The target is a cupin type-2 domain-containing protein from Rhodobacterales.

Target sequence: MMIMQPGSKSSLRHWHETEDEFVMVTQGELVLVTDERETTVRPGDCATFAAGDTNGHHLINRSQTEARFLVVGTKVEKDVCTYSDVDLRVEINGENDRFTRKDGTDLK

Starting nanobody, numbered sequentially along the chain: EVQLQASGGGLVQAGGSLRLSCAASRSNFRFVEMGWYRQAPGKQRELVASIDILLIPEYPDSVKGRFAISRDNAENTVYLQMNSLKPEDTAVYYCNTQRGAYDEFWGQGTQVTVSS

This is the structural model for those sequences.
């Protein structure tokens, strides 16, 4: 369960190579931002993002009240998360995270 | 487990400045985002500033131009420079870190009081 304060975002907008994601709004109103559109989502509305789908996504609270959503993902040991709006990517291997630029260059 | 220690709060005169800091200890993690939230009495907690690992900041309009967030990636420390403080900035300020998209950690709050 993620609790989103007014003005916050769930994360940097991103997609996963190997993890599937399911989100469902449980309280308040959020904006789902994808590559192509922004969609208002309300309690009971849900979305899925399949592994390897390059459509970057995140949620923004543009309202004046707290919002909440449930997030469920497939548990994988190895994944790559790519951030759509910034030159950032992370290689995830268990508890080891390696942050790079999209060309693979390490962040120091 | 990640532990966040915030400091730098206090009482300040309107128009004054304060600098908050928050360090993450006992952590092997680098954080994709670090940030500050605040909560005034009777109000909901709200975002004040965030900064990603590439050092790109974001601010709501209410503080833009007055507050500056920065971070030290090597020390896992986030800072908030607050200038031109107003009585409406009075709140408990909380630091927050996010390792992955949904893996977040919160510090204990530090009181900021701005007198008129």
């Amino acid at each position: 369960m993620m609790i989103m304060q007014p003005g916050s975002k769930s994360s940097l907008r991103h997609w996963h190579e190997t993890e599937d994601e399911f989100v469902m709004v449980t309280q308040g109103e959020l904006v789902l931002v994808t590559d192509e559109r922004e969609t208002t989502v309300r309690p009971g509305d849900c979305a899925t993002f399949a592994a390897g789908d390059t459509n970057g996504h995140h949620l923004i609270n543009r309202s004046q009240t707290e919002a909440r959503f449930l997030v469920v993902g497939t548990k994988v040991e190895k994944d790559v998360c790519t951030y759509s709006d910034v030159d950032l990517r992370v290689e995830i291997n268990g508890e080891n995270d390696r942050f790079t630029r999209k060309d693979g260059t390490d962040l120091k | 487990e990640v532990q966040l220690q915030a400091s730098g709060g206090g009482l300040v005169q309107a128009g004054g400045s304060l600098r908050l800091s928050c360090a993450a200890s006992r952590s092997n993690f680098r954080f994709v985002e670090m940030g500050w939230y605040r909560q005034a009495p009777g109000k909901q907690r709200e975002l004040v500033a965030s900064i990603d690992i590439l050092l790109i900041p974001e601010y709501p309009d209410s503080v833009k131009g007055r507050f500056a967030i920065s971070r030290d990636n090597a020390e896992n420390t986030v800072y908030l420079q607050m200038n031109s403080l107003k009585p409406e900035d009075t709140a408990v300020y909380y630091c927050n870190t996010q390792r992955g998209a949904y893996d977040e950690f919160w510090g204990q709050g530090t009181q900021v009081t701005v007198s008129s």

All structures and outcomes here are computed predictions, and none has been tested experimentally.

## Candidate 1: V32Y

With V32Y in CDR1, the nanobody is predicted to bind much more weakly than its parent, the starting design. The valine rests against target Y83 and F99, and a tyrosine is probably too large for that space. The mutant has no reliable placement on the target, so we cannot read its contacts.

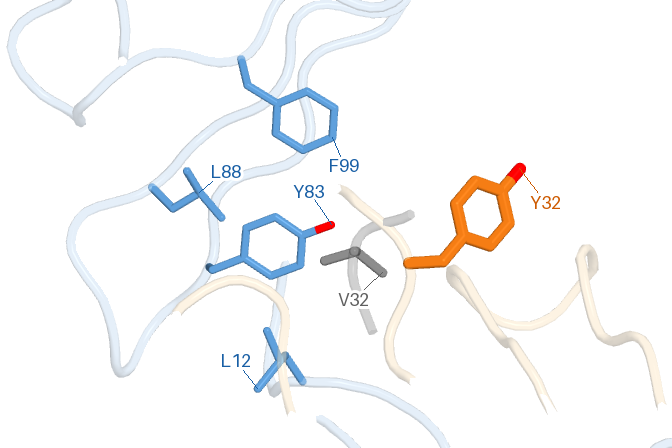
V32Y, with the old side chain in gray, the new one in orange, and target L12, Y83, L88 and F99 in blue. Only one of the repeated predictions is pictured each time, with dashes for its possible hydrogen bonds; the discussion ignores those that don't recur across predictions.

## Candidate 2: F29L, L54I, R99Y, E104V

Combining F29L, L54I, R99Y and E104V makes predicted affinity far lower. In CDR3, R99 forms a salt bridge with target D97 and a hydrogen bond to the E95 backbone, whereas tyrosine only grazes D97. In CDR2, I54 loses the leucine's contact with target L107, and the binder's unchanged Y102 comes away from target M2 and F69. Any of these losses could contribute.

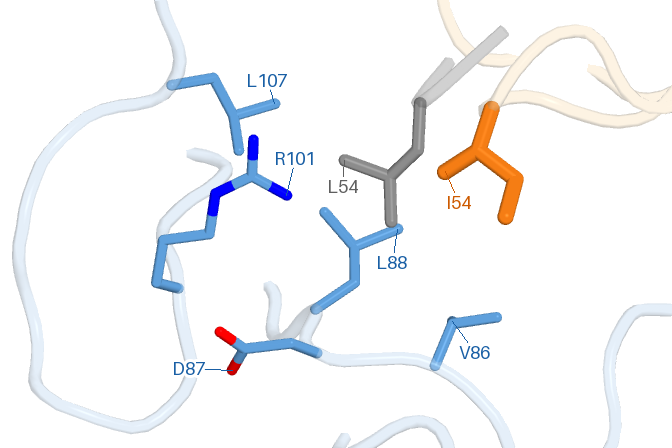
L54I beside target V86, L88 and L107.

## Candidate 3: R30W, E33V, D52Y, Q98N

This candidate carries R30W, E33V, D52Y and Q98N, and is predicted to bind far more weakly. Three polar links go with the replaced residues: R30 to the target's K108 backbone, E33 to its K9, and Q98 to its S10 backbone. W30 still lies against target F99 and Y52 settles on L12, but that packing apparently cannot compensate.

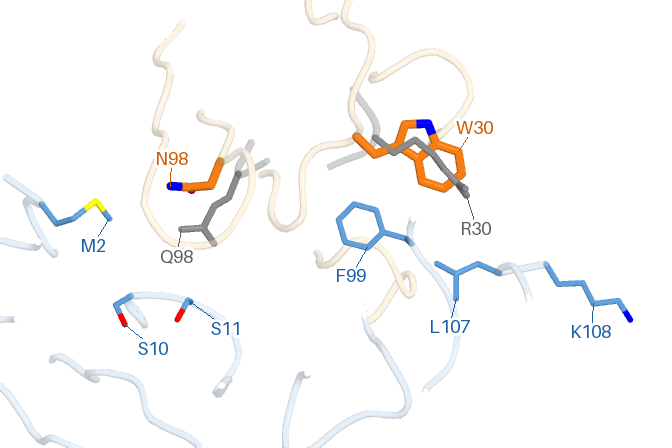
R30W and Q98N with target M2, S10, F99 and K108.

## Candidate 4: A101T

Predicted affinity is higher with A101T in CDR3, and this becomes the parent. Threonine sits on target H14 as alanine does, and the neighbouring binder Y102 now reaches H14 too. The branched side chain may fill the site better or steady the loop.

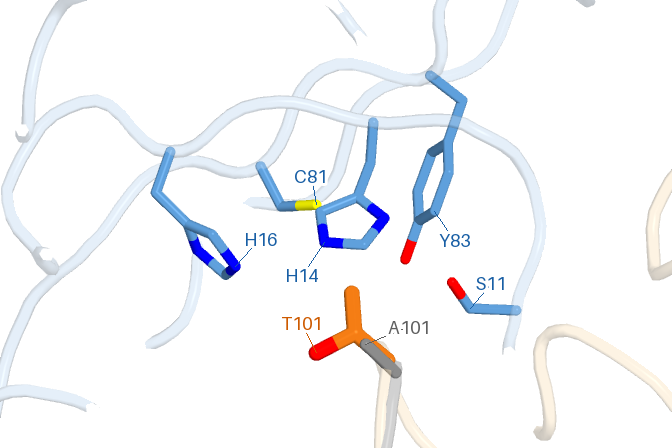
A101T among target S11, H14, H16, C81 and Y83.

## Candidate 5: Y102W

The CDR3 mutation Y102W lowers predicted affinity. In the parent, tyrosine lies among target M2, H14, E21, F69 and V71 and hydrogen bonds to E21. Tryptophan keeps only M2 and V71, and binder R99 loses its bond to the target's E95 backbone. The larger ring seems a poorer fit.

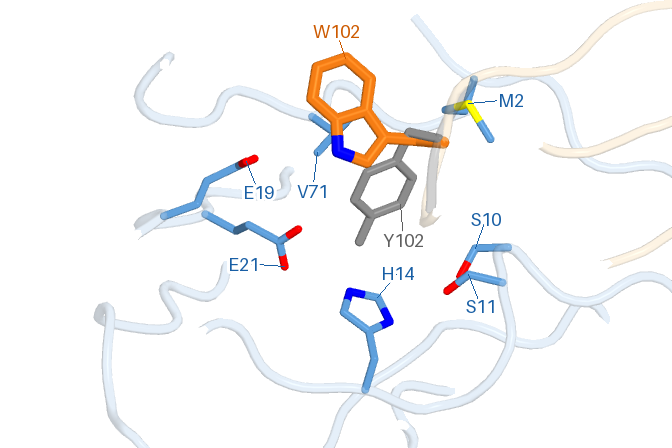
Y102W with target M2, H14, E21 and V71.

## Candidate 6: I53F, E58Q, T101Y, Y102K

Together, I53F, E58Q, T101Y and Y102K give a design predicted to bind much more weakly. No dependable pose emerges, leaving only chemistry to reason from. The mutations enlarge two packed side chains, neutralize a salt-bridge partner of target K9 and remove the ring at binder position 102, and we cannot separate their effects.

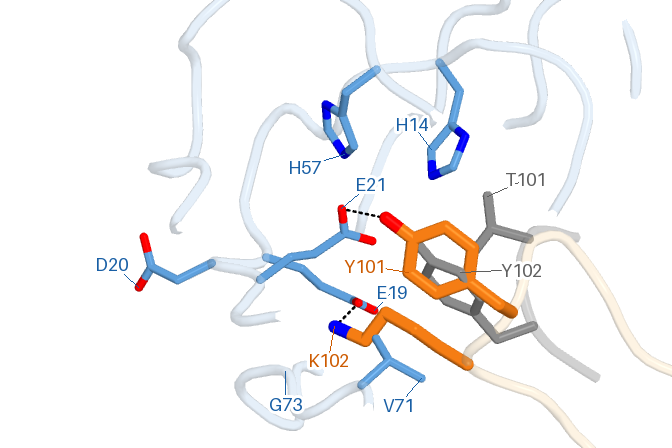
T101Y and Y102K near target H14, E19, E21 and V71.

## Candidate 7: F29H, R30N, R99S, T101S

For F29H, R30N, R99S and T101S, predicted affinity is much lower. The two CDR1 positions keep roughly their old contacts, which points toward CDR3. There, S99 loses the arginine's links to target E95 and D97, while S101 leaves target H14 and merely brushes H16. Both serines may be too small.

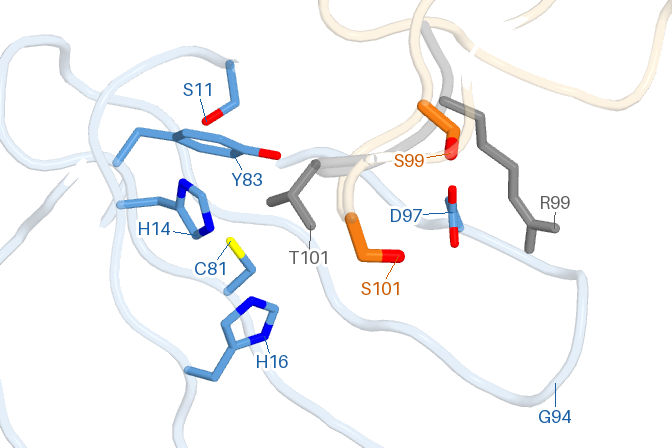
T101S and R99S with target H14, H16, Y83 and D97.

## Candidate 8: L54I, R99F, T101V

The set L54I, R99F and T101V lowers predicted affinity sharply. The modelled complex is too uncertain to show why. Phenylalanine cannot reproduce the arginine's salt bridge to target D97, and valine lacks the threonine's hydroxyl, but none of the three mutations is tested alone.

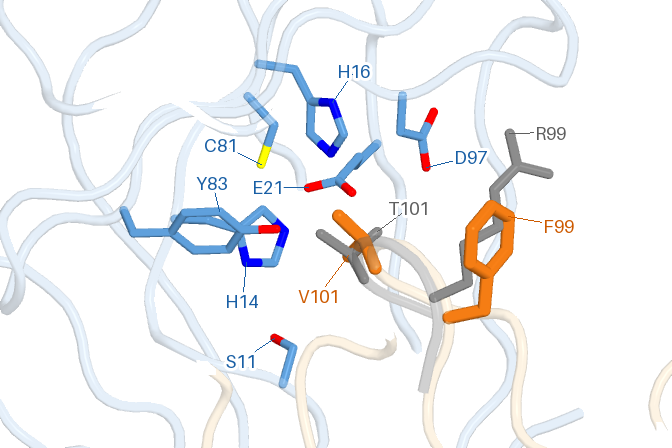
T101V and R99F near target S11, H14, Y83 and D97.

## Candidate 9: F29V, D52L, G100H

With F29V, D52L and G100H, the nanobody is predicted to bind more tightly, and all three pass into the parent. In CDR3, H100 keeps the glycine's backbone hydrogen bond to target Y83 and adds a side chain against I92. In CDR2, L52 packs against target L12, which aspartate hardly reaches. V29 makes no lasting contact.

The new packing plausibly outweighs the losses elsewhere, which include the salt bridge from binder E58 to target K9.

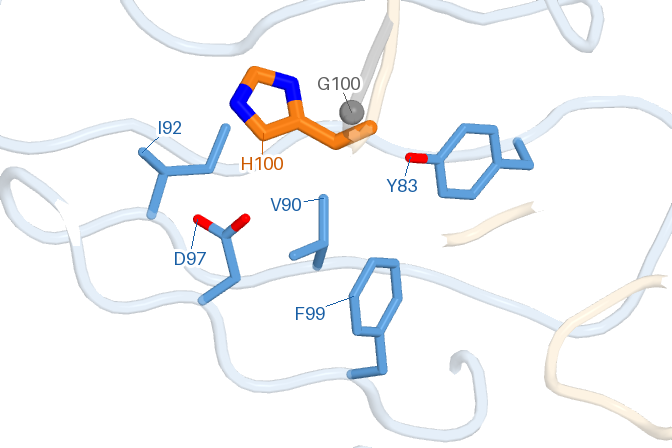
G100H among target Y83, V90, I92, D97 and F99.

## Candidate 10: L54V

L54V in CDR2 leaves predicted affinity about the same, and the parent keeps leucine. The shorter valine holds on to target L107 but gives up V86 and L88, suggesting that those two contacts add little here.

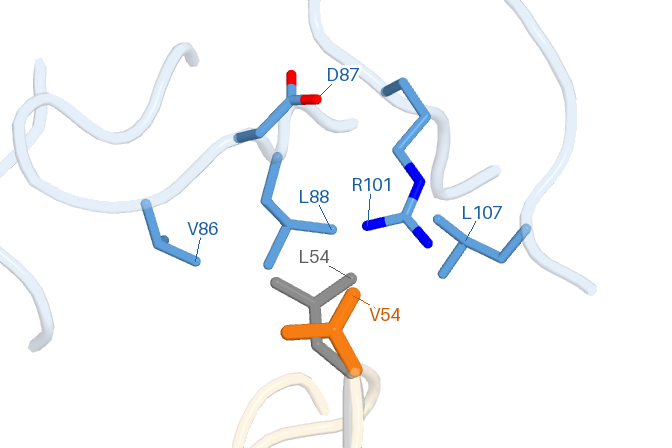
L54V beside target V86, L88 and L107.

## Candidate 11: R30Y, I53V, L54A, Y102R

A design with R30Y, I53V, L54A and Y102R is predicted to bind more weakly. Y30 and V53 keep their predecessors' partners, while A54 retains only target L88. R102 forms salt bridges with target E19 and E21 but gives up most of the tyrosine's packing. Pairing charges may be no substitute for the ring, though the trimmed CDR2 could also matter.

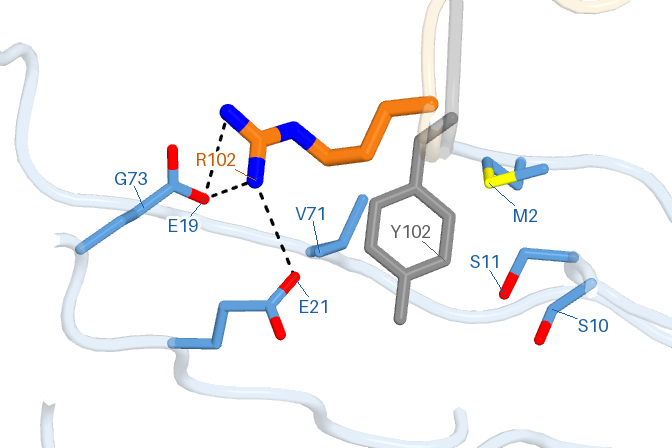
Y102R with target M2, E19, E21 and V71.

## Candidate 12: R30L, L52S, I53Y

Predicted affinity is lower after R30L, L52S and I53Y. L30 still meets target F99, but S52 scarcely reaches target L12, and Y53 loses L88 while keeping F99 and L107. Poorer hydrophobic packing by CDR2 is a likely cause, despite added contacts from binder E33 and Y37.

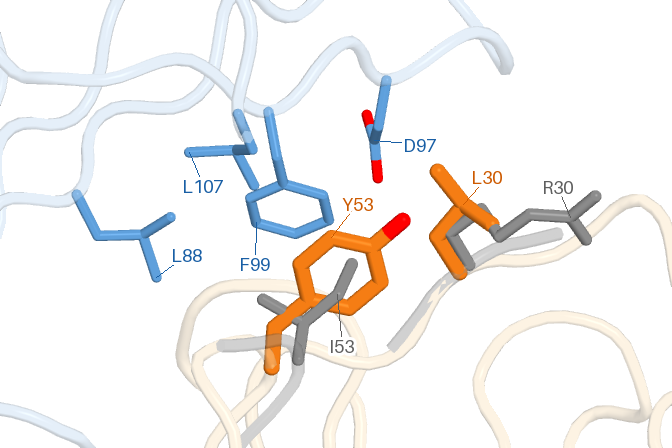
I53Y and R30L with target L88, D97, F99 and L107.

## Candidate 13: L54F, R99Y, Y102F

Introducing L54F, R99Y and Y102F gives far lower predicted affinity. F102 preserves the ring's packing but has no hydroxyl to bond with target E21. Y99 loses the salt bridge to target D97 and the bonds to the G94 and E95 backbone, while F54 trades target V86 for R101. With so much packing intact, the missing polar links are the likelier explanation.

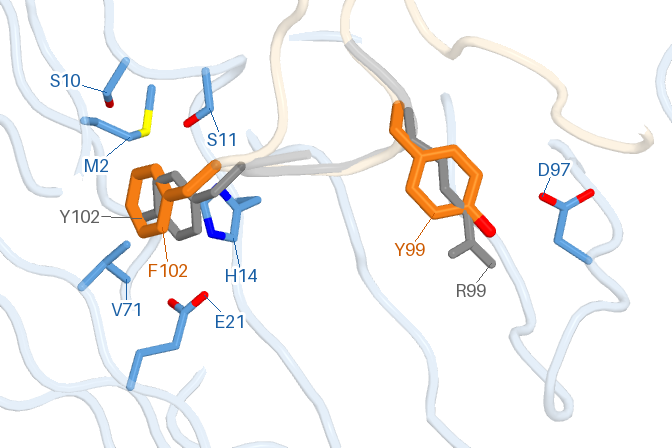
Y102F and R99Y with target H14, E21, V71 and D97.

## Candidate 14: R30H

On its own, R30H in CDR1 makes no appreciable difference to predicted affinity, so the parent stands. Histidine lies against target F99 just as arginine does, and that contact does not appear to need a positive charge.

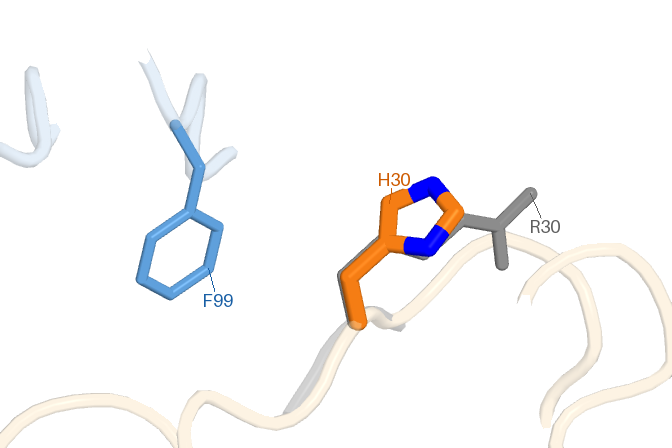
R30H beside target F99.

## Candidate 15: R30H, Q98M, R99H, E104W

When R30H comes with Q98M, R99H and E104W, the design is predicted to bind more tightly and becomes the parent. H99 gives up the arginine's salt bridge and hydrogen bonds, but binder H30 and H100 now both hydrogen bond to target D97. Similarly, M98 stays against target S11 and loses the bond to the S10 backbone, which binder W104 now supplies.

These replacement partners may explain why losing R99 is tolerated here, although no single mutation can take the credit.

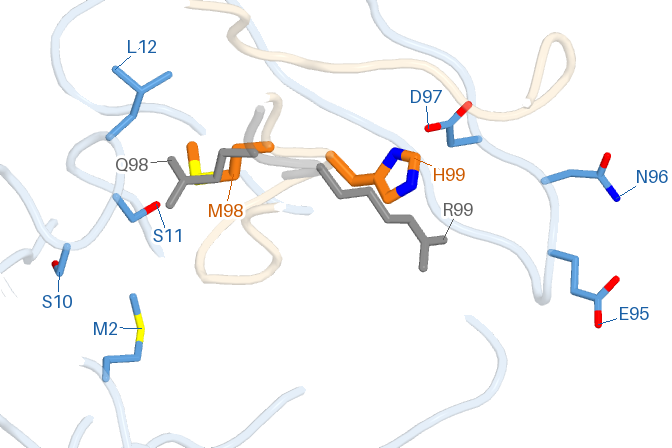
R99H and Q98M with target S10, S11, E95 and D97.

## Candidate 16: T101G

T101G is predicted to bind much more weakly, so threonine stays. Glycine loses both the packing against target H14 and the backbone hydrogen bond to S11. The backbone bonds from binder H100 to target Y83 and from binder H30 to target D97 also disappear, suggesting that a more flexible CDR3 unsettles its surroundings.

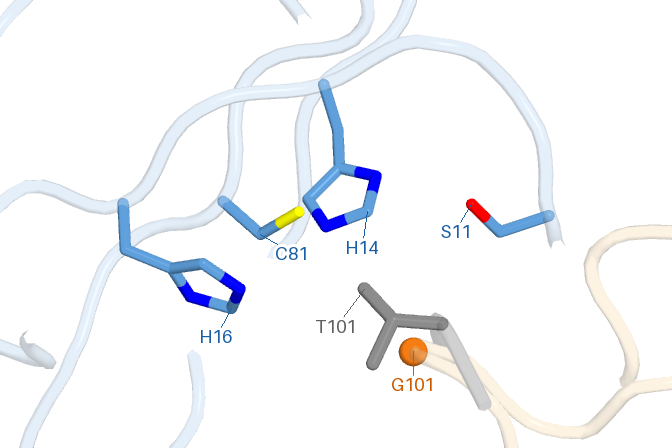
T101G among target S11, H14, H16 and C81.

## The final design

Candidate 15 is the best overall and is predicted to bind much more tightly than the starting nanobody. It carries F29V, R30H, D52L, Q98M, R99H, G100H, A101T and E104W, and its interface is modelled with confidence.

Final sequence: EVQLQASGGGLVQAGGSLRLSCAASRSNVHFVEMGWYRQAPGKQRELVASILILLIPEYPDSVKGRFAISRDNAENTVYLQMNSLKPEDTAVYYCNTMHHTYDWFWGQGTQVTVSS

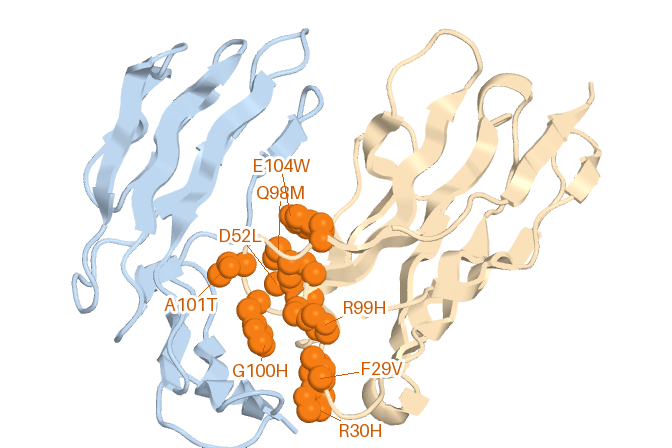
The final complex, with the target in pale blue, the binder in pale orange and the mutated side chains as orange spheres.

## What this target wants

The predictions favor an interface built around binder positions 100 to 102. Histidine at 100 lies against target V90, I92 and F99, threonine at 101 rests on H14, and tyrosine at 102 offers both a well-packed ring and a hydroxyl for target E21. Single mutations support the choices at 101 and 102 most directly.

Around these, they favor compact hydrophobic side chains: V32 against target Y83 and F99, L52 against L12, and I53 against L88, F99 and L107. Binder positions 30 and 54 tolerate some variation. Every improved design also gives polar partners to target K9, D97 and the S10 backbone, supplied in the final one by E33, the H30 and H100 pair, and W104 respectively.

The predictions argue against a bulky ring at binder position 32, glycine at 101, and replacing the tyrosine at 102. Removing R99 is risky too: it is favored only in the combination where H30 and H100 both take over target D97 and Y102 stays in place.